# Tuning a minibinder against RimI

Our target is the ribosomal protein S18 acetylase RimI from Paenibacillus.

Target sequence: MTLNIRPTHPNDVLPLNALMHEYVVGFYNNPWPGDQAIELLIKNLLDQQIGVQFVAEQEGELIGFATLYFTYSTMKANRVAIMNDLFVTEACREGEAEAKLFEHCQQYTREHGCAYMSWITAATNERAQQLFERLGAARGTWVNYSIT

Starting binder sequence: SSAFDRILSSLSREEFKTLLRLTMRARKKYRELVRYRKRHPGSGNGRTERAIRELRRIPRKIRQAFADGDADAARRAGRELERLLDRLDQ

Modelled complex:
Amino acid sequence: MTLNIRPTHPNDVLPLNALMHEYVVGFYNNPWPGDQAIELLIKNLLDQQIGVQFVAEQEGELIGFATLYFTYSTMKANRVAIMNDLFVTEACREGEAEAKLFEHCQQYTREHGCAYMSWITAATNERAQQLFERLGAARGTWVNYSIT
Amino acid sequence: SSAFDRILSSLSREEFKTLLRLTMRARKKYRELVRYRKRHPGSGNGRTERAIRELRRIPRKIRQAFADGDADAARRAGRELERLLDRLDQ
């Protein structure tokens, strides 16, 4: 069984939209932003300007994806990558795909001269926290705020 | 403009939504059958293996239609996928 990690292609729009639905609705139980909004987001990431998406493909099925968004760190005066999404379907989560997607994001960030890659995860998600720490990530000390 | 833009402009929003729903159904059924095969080694029959092959083949035709910018090919492959899924749900 060959696992392939690659950037998205335009012809991924249907399977990737479906995979992102499994992530947003299935895994997180969040409201779906709408098929058109997600389609536009996928399209806007294809040129790798505001960010990039990667997929994990196995036997012709997309079984996972990751999303990096680009921003800047004032303190580093340099570009940084935010790993906004990292997801593998439950059936494949015990395999190598999640770690390989993460490593691909890390390598891409490094190769593109970013100062670092950062992300957040739920305080209650101990599995993900343990995975990231095993992969060498440093836990931050900042508190995250948002306002609508 | 790209083949991607051509097919999106050629498919109605309802047609795109239908293809997306079929893709979701296919992904669910595919994983169910692969899980069944994995849990029952040696109990498999030709029907399960054929279904798995078709659930790879037909979505690939839809992806190729998107790569080609060919909305008619996407519609045909979508109908083929729906017929398969309806049979498998029996």

Every structure and binding outcome here is a computed prediction, not a measurement.

## The central helix and its flanks

We begin with Met24Trp, in the binder's second helix, where methionine rests against the target's Ala18 and His21. Computed binding goes down sharply, and the variant has no reliable placement on RimI. Probably the rigid indole is too large for a spot that suits a flexible methionine. We keep the starting design as the parent sequence, replacing it only when a variant ranks better.

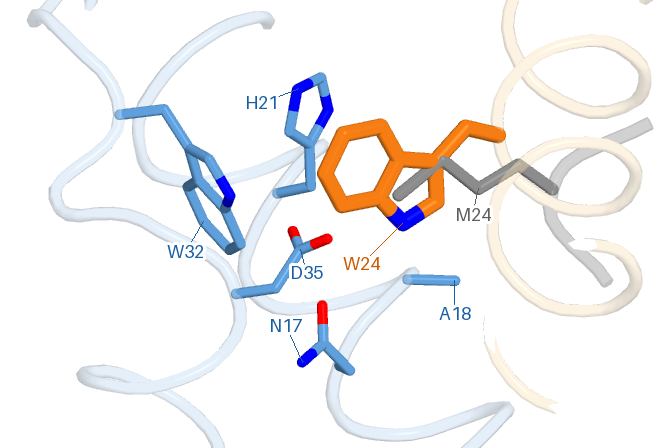
Met24Trp near target Ala18 and His21, with the old side chain in gray, the new one in orange and target residues in blue. Each close-up shows one of several predicted models, with close polar atoms joined by dashes; the description keeps to bonds found in a majority of the models.

Now take Phe4Trp with Arg56Glu. Phe4, in the binder's first helix, touches target Pro10, Val13 and Lys43; Arg56, in the third, forms a salt bridge with target Glu59. The variant ranks worse. Tryptophan additionally reaches target Ile42 and Leu46, but Glu56 finds no lasting partner, and binder Thr23 leaves target Leu14. The charge reversal may cost more than any extra packing returns.

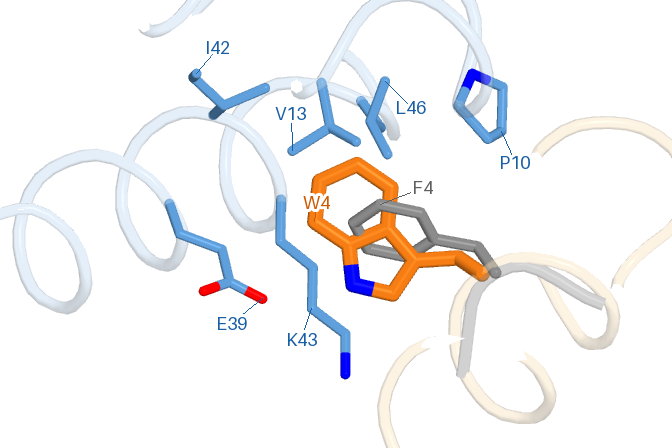
Phe4Trp among target Pro10, Val13, Ile42, Lys43 and Leu46.

What about Leu8Val and Arg27His? Leu8 lies against target Glu39, while Arg27 touches the target's Leu19, pairs with its Glu22 and hydrogen-bonds to its Leu62 backbone. The predicted loss is large, leaving no trustworthy complex. Histidine, shorter and mostly neutral, is unlikely to do all of arginine's jobs, though valine may share the blame.

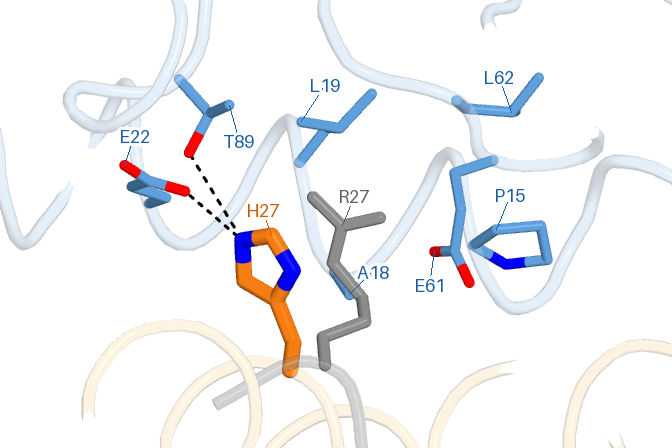
Arg27His with target Leu19, Glu22 and Leu62.

Ala67Asp changes a small third-helix residue that touches target Asn11. Computed binding goes up substantially. Aspartate keeps that contact and adds a hydrogen bond to the same asparagine, which likely explains the gain, even as binder Arg63 slips off target Pro15. This becomes the parent sequence.

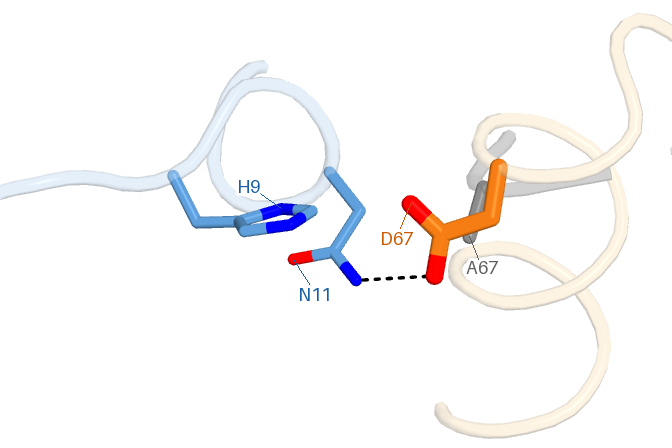
Ala67Asp beside target His9 and Asn11.

Next come Arg13Tyr and Phe16Tyr, in the second helix. Arg13 touches target Gln36 and pairs with target Glu39; Phe16 sits against target Val13, Leu14 and Glu39. The variant ranks far worse, with no dependable binding geometry. A lost salt bridge or crowding by the new side chains could be responsible, but we cannot separate the mutations.

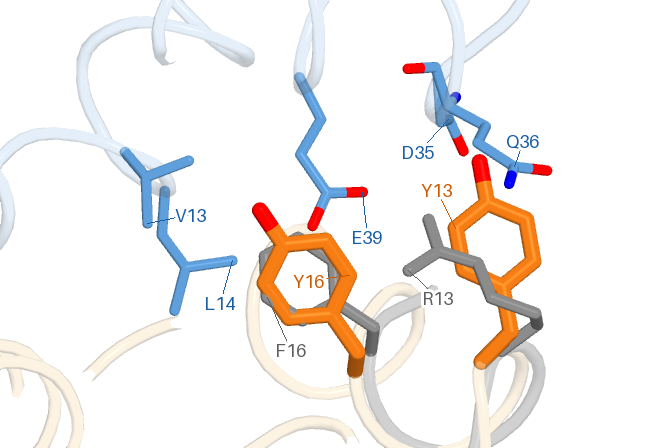
Arg13Tyr and Phe16Tyr, laid onto the parent's pose, near target Leu14, Gln36 and Glu39.

## Around the target's Asp12 and Asp35

Consider Lys17Tyr with Arg63Ser. Lys17 only grazes target Asp35. Arg63 forms salt bridges with target Asp12 and Glu57 and bonds to the backbone of target Asn11, although it lies near the target's positive Arg6. The modelled interface deteriorates badly, and no placement is convincing. Losing arginine's polar network plausibly contributes, as might the bulky tyrosine.

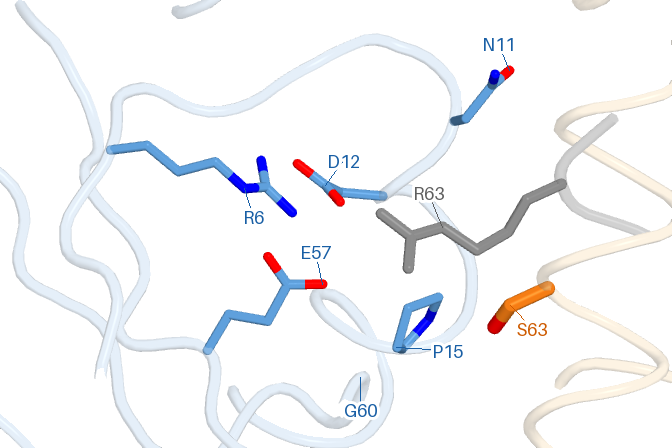
Arg63Ser with target Arg6, Asn11, Asp12 and Glu57.

Arg63Trp alters that same arginine, here alongside Phe4Asp, which replaces the ring lying on target Pro10, Val13 and Lys43. We see a large predicted loss and no credible complex. Both are plausible mismatches: a charge on a largely nonpolar patch, and a bulky ring where salt bridges used to be.

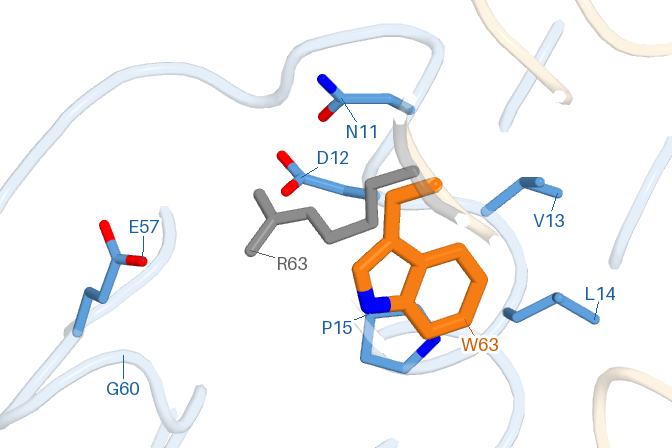
Arg63Trp, laid onto the parent's pose, near target Asn11, Asp12 and Glu57.

Then we have Ser10Ala and Lys17Ser. Ser10 has no persistent target contact, and Lys17 just brushes target Asp35. The pair is predicted to strengthen binding. Ala10 remains uninvolved, while Ser17 hydrogen-bonds to that aspartate. A short hydroxyl may fit better than a mobile lysine, and alanine may stabilize the first helix. Both mutations join the parent sequence.

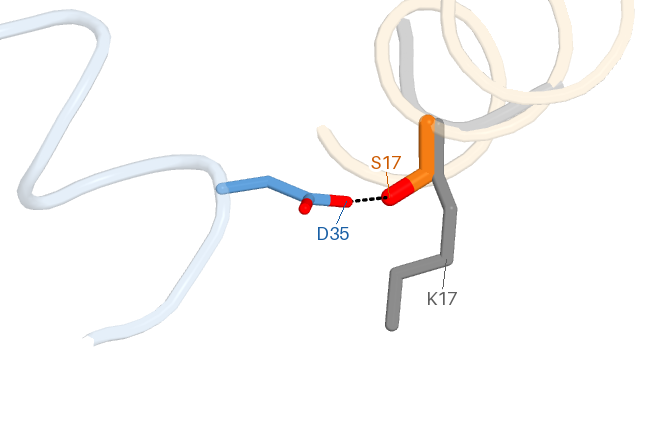
Lys17Ser beside target Asp35.

One helical turn along, Arg21Asp changes a residue that forms a salt bridge with target Asp35. Computed binding goes down. Asp21 makes no lasting contact, presumably because an attractive pair has become two negative charges.

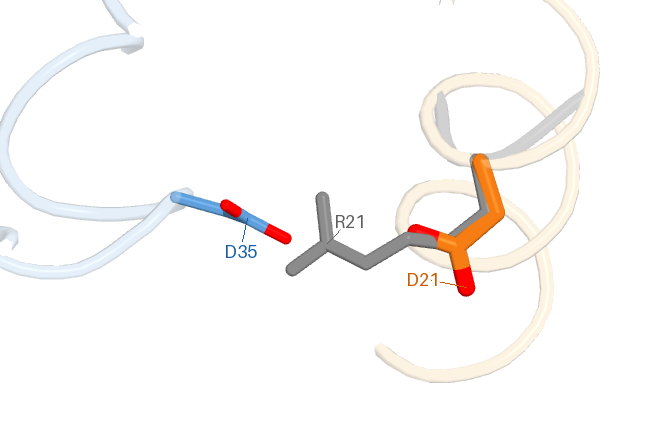
Arg21Asp beside target Asp35.

## The surface around the target's Leu14 and Asn17

We turn to Leu20Phe with Arg31Tyr. Leu20 nestles among target Leu14, Asn17, Ala18 and Asp35; Arg31 pairs with target Glu22 and Glu61 and touches target Thr89. This variant ranks worse. Phe20 retains only target Asn17 and Asp35, and Tyr31 trades the salt bridges for contact with target Ala91. Other contacts shift both ways, with binder Asp67 losing its hydrogen bond. Poorer packing and lost charge pairing could each matter.

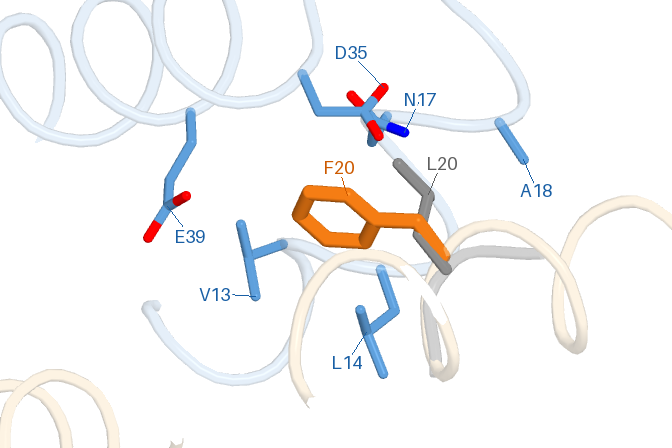
Leu20Phe among target Leu14, Asn17, Ala18 and Asp35.

Leu20Pro and Asp67Tyr replace that same leucine and the aspartate bonded to target Asn11. Together they are predicted to weaken binding severely, and the binder's position becomes uncertain. Proline probably disrupts the second helix, while tyrosine is unlikely to reproduce aspartate's compact hydrogen bond.

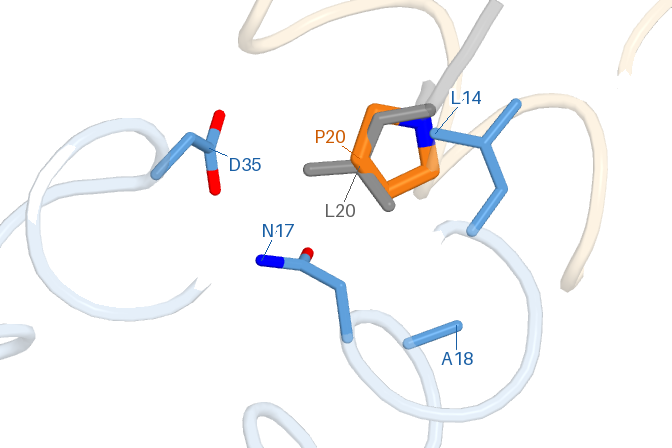
Leu20Pro with target Leu14, Asn17, Ala18 and Asp35.

Now pair Arg13Asp with Phe16Tyr. Recall that Arg13 engages target Gln36 and Glu39, and Phe16 meets target Val13, Leu14 and Glu39. The modelled interface improves. Asp13 touches target Gln36 and makes a backbone hydrogen bond to it, and binder Ser17 now bonds to it too. Tyr16 gives up target Val13 but hydrogen-bonds to target Asn17. These bonds apparently outweigh the lost salt bridges, from Arg13 to target Glu39 and from binder Arg63 to target Glu57.

Both mutations enter the parent sequence. Since Phe16Tyr also appeared in an earlier loss, suspicion there shifts toward Arg13Tyr, although the parent has changed in between.

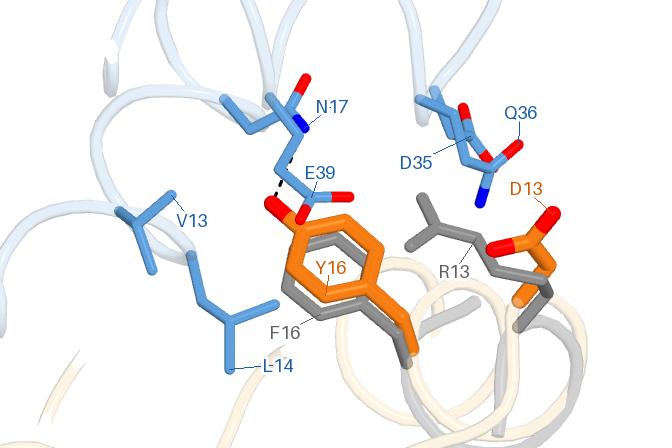
Arg13Asp and Phe16Tyr near target Leu14, Asn17, Gln36 and Glu39.

## The third helix and the target's polar edge

Arg63Asn comes alone. In the current parent, Arg63 hydrogen-bonds to target Asn11 and pairs with target Asp12. The result is a predicted loss. Asparagine touches target Asn11 and Pro15 but makes neither bond, and binder Phe66 loses contact with target Asn11. Arginine's reach and charge seem to matter here.

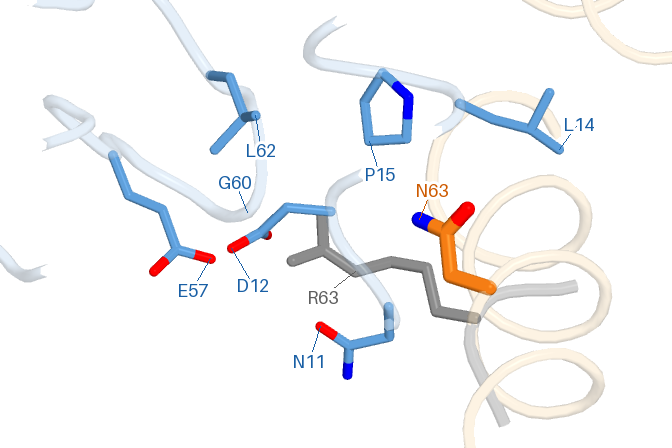
Arg63Asn with target Asn11, Asp12 and Pro15.

And Arg56His, at the salt bridge to target Glu59? Computed binding is essentially unchanged. Histidine rests on that glutamate and hydrogen-bonds to its backbone, perhaps compensating for the missing charge pair. The parent sequence keeps arginine.

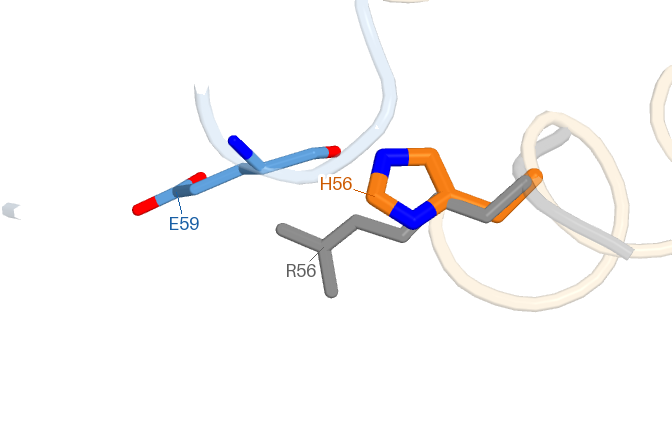
Arg56His beside target Glu59.

## Across the second and third helices

Here Leu20Phe is paired with Glu32Ala. Leu20 still meets target Leu14, Asn17, Ala18 and Asp35, whereas Glu32 has no regular target partner. Computed binding goes down. The ring reaches target His21 and Trp32 but leaves target Leu14, which binder Thr23 now touches. Both Phe20 variants lose that leucine-to-leucine contact, suggesting a poorer fit, though neither isolates the mutation.

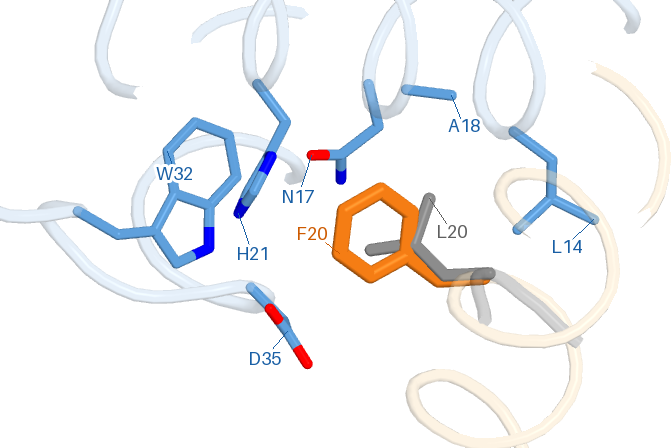
Leu20Phe among target Leu14, Ala18, His21 and Trp32.

Tyr16Phe and Asp67Ala restore two starting residues, at positions now hydrogen-bonded to target Asn17 and Asn11, respectively. The variant ranks worse. Phe16 regains target Val13 but loses its bond, and Ala67 hardly reaches target Asn11. Binder Arg63 recovers target Glu57 while losing its own bond to target Asn11. We can infer that bonding to these asparagines is collectively valuable.

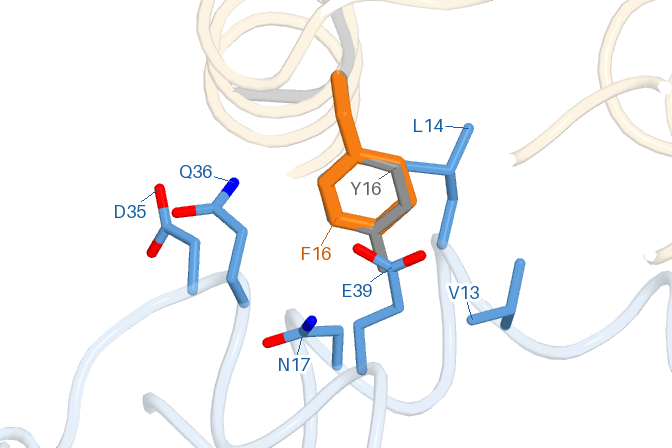
Tyr16Phe near target Val13, Leu14, Asn17 and Glu39.

With Arg21Asn and Arg63Ser, we change the arginines paired with target Asp35 and Asp12, respectively. The modelled interface deteriorates. Asn21 has no stable partner, while Ser63 touches target Asn11 and bonds to its backbone. That neutral contact probably cannot replace the salt bridges.

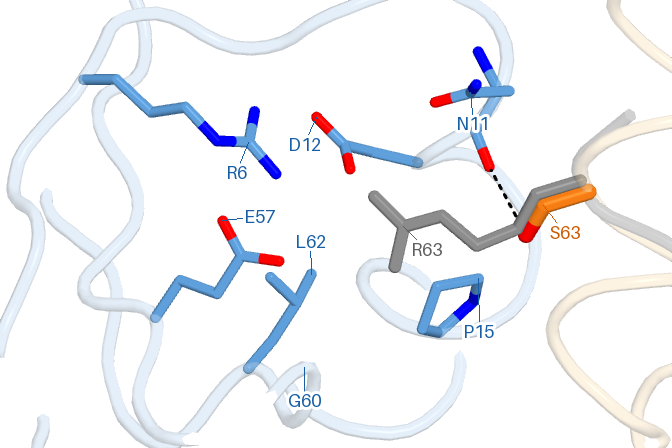
Arg63Ser near target Asn11, Asp12 and Pro15.

Take Tyr16Asn with Leu20Ile, where both original side chains contact target Leu14 and Asn17. Computed binding goes down steeply. Asn16 makes only a hydrogen bond to target Glu39, and Ile20 keeps leucine's partners except target Ala18. Losing the aromatic surface likely hurts, and isoleucine's branching near the backbone may add to the cost.

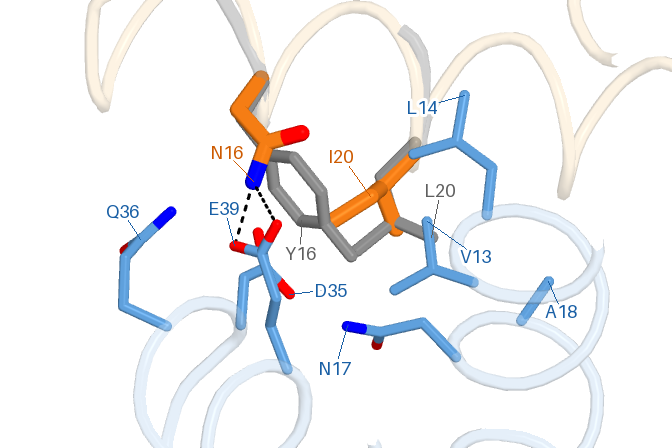
Tyr16Asn and Leu20Ile with target Leu14, Asn17, Ala18 and Glu39.

## The whole interface

The best design carries Ser10Ala, Arg13Asp, Phe16Tyr, Lys17Ser and Ala67Asp. It ranks far better than the start, and its interface is predicted with confidence.

Final binder sequence: SSAFDRILSALSDEEYSTLLRLTMRARKKYRELVRYRKRHPGSGNGRTERAIRELRRIPRKIRQAFDDGDADAARRAGRELERLLDRLDQ

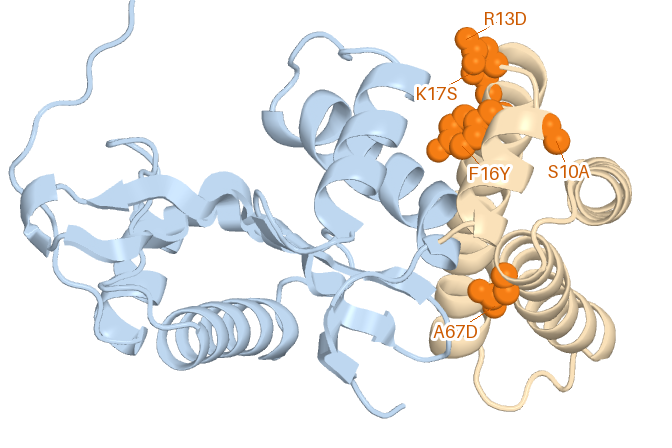
The final complex, with the target in pale blue, the binder in pale orange and side chains that differ from the start as orange spheres.

So what does RimI want from a binder? The predictions favor closely fitted nonpolar side chains over the target's Val13, Leu14 and Ala18, supplied by binder Phe4, Tyr16, Leu20 and Met24, along with the untested Leu19 and Phe66.

Around that core, they favor hydrogen bonds. The clearest case is binder Asp67 with target Asn11. Binder Asp13, Tyr16 and Ser17 bond to target Gln36, Asn17 and Asp35, though their support comes from paired mutations.

They also favor positive side chains opposite the target's acids: binder Arg21 at target Asp35, Arg63 at target Asp12 and, less directly shown, Arg27 and Arg31 at target Glu22. Binder position 56 accepts histidine as well as arginine.

On the binder, the predictions argue against tryptophan at 24, an acid at 21 and a short neutral residue at 63. Paired mutations add cautions against acids at 4 and 56, losing the ring at 16, and replacing leucine at 20.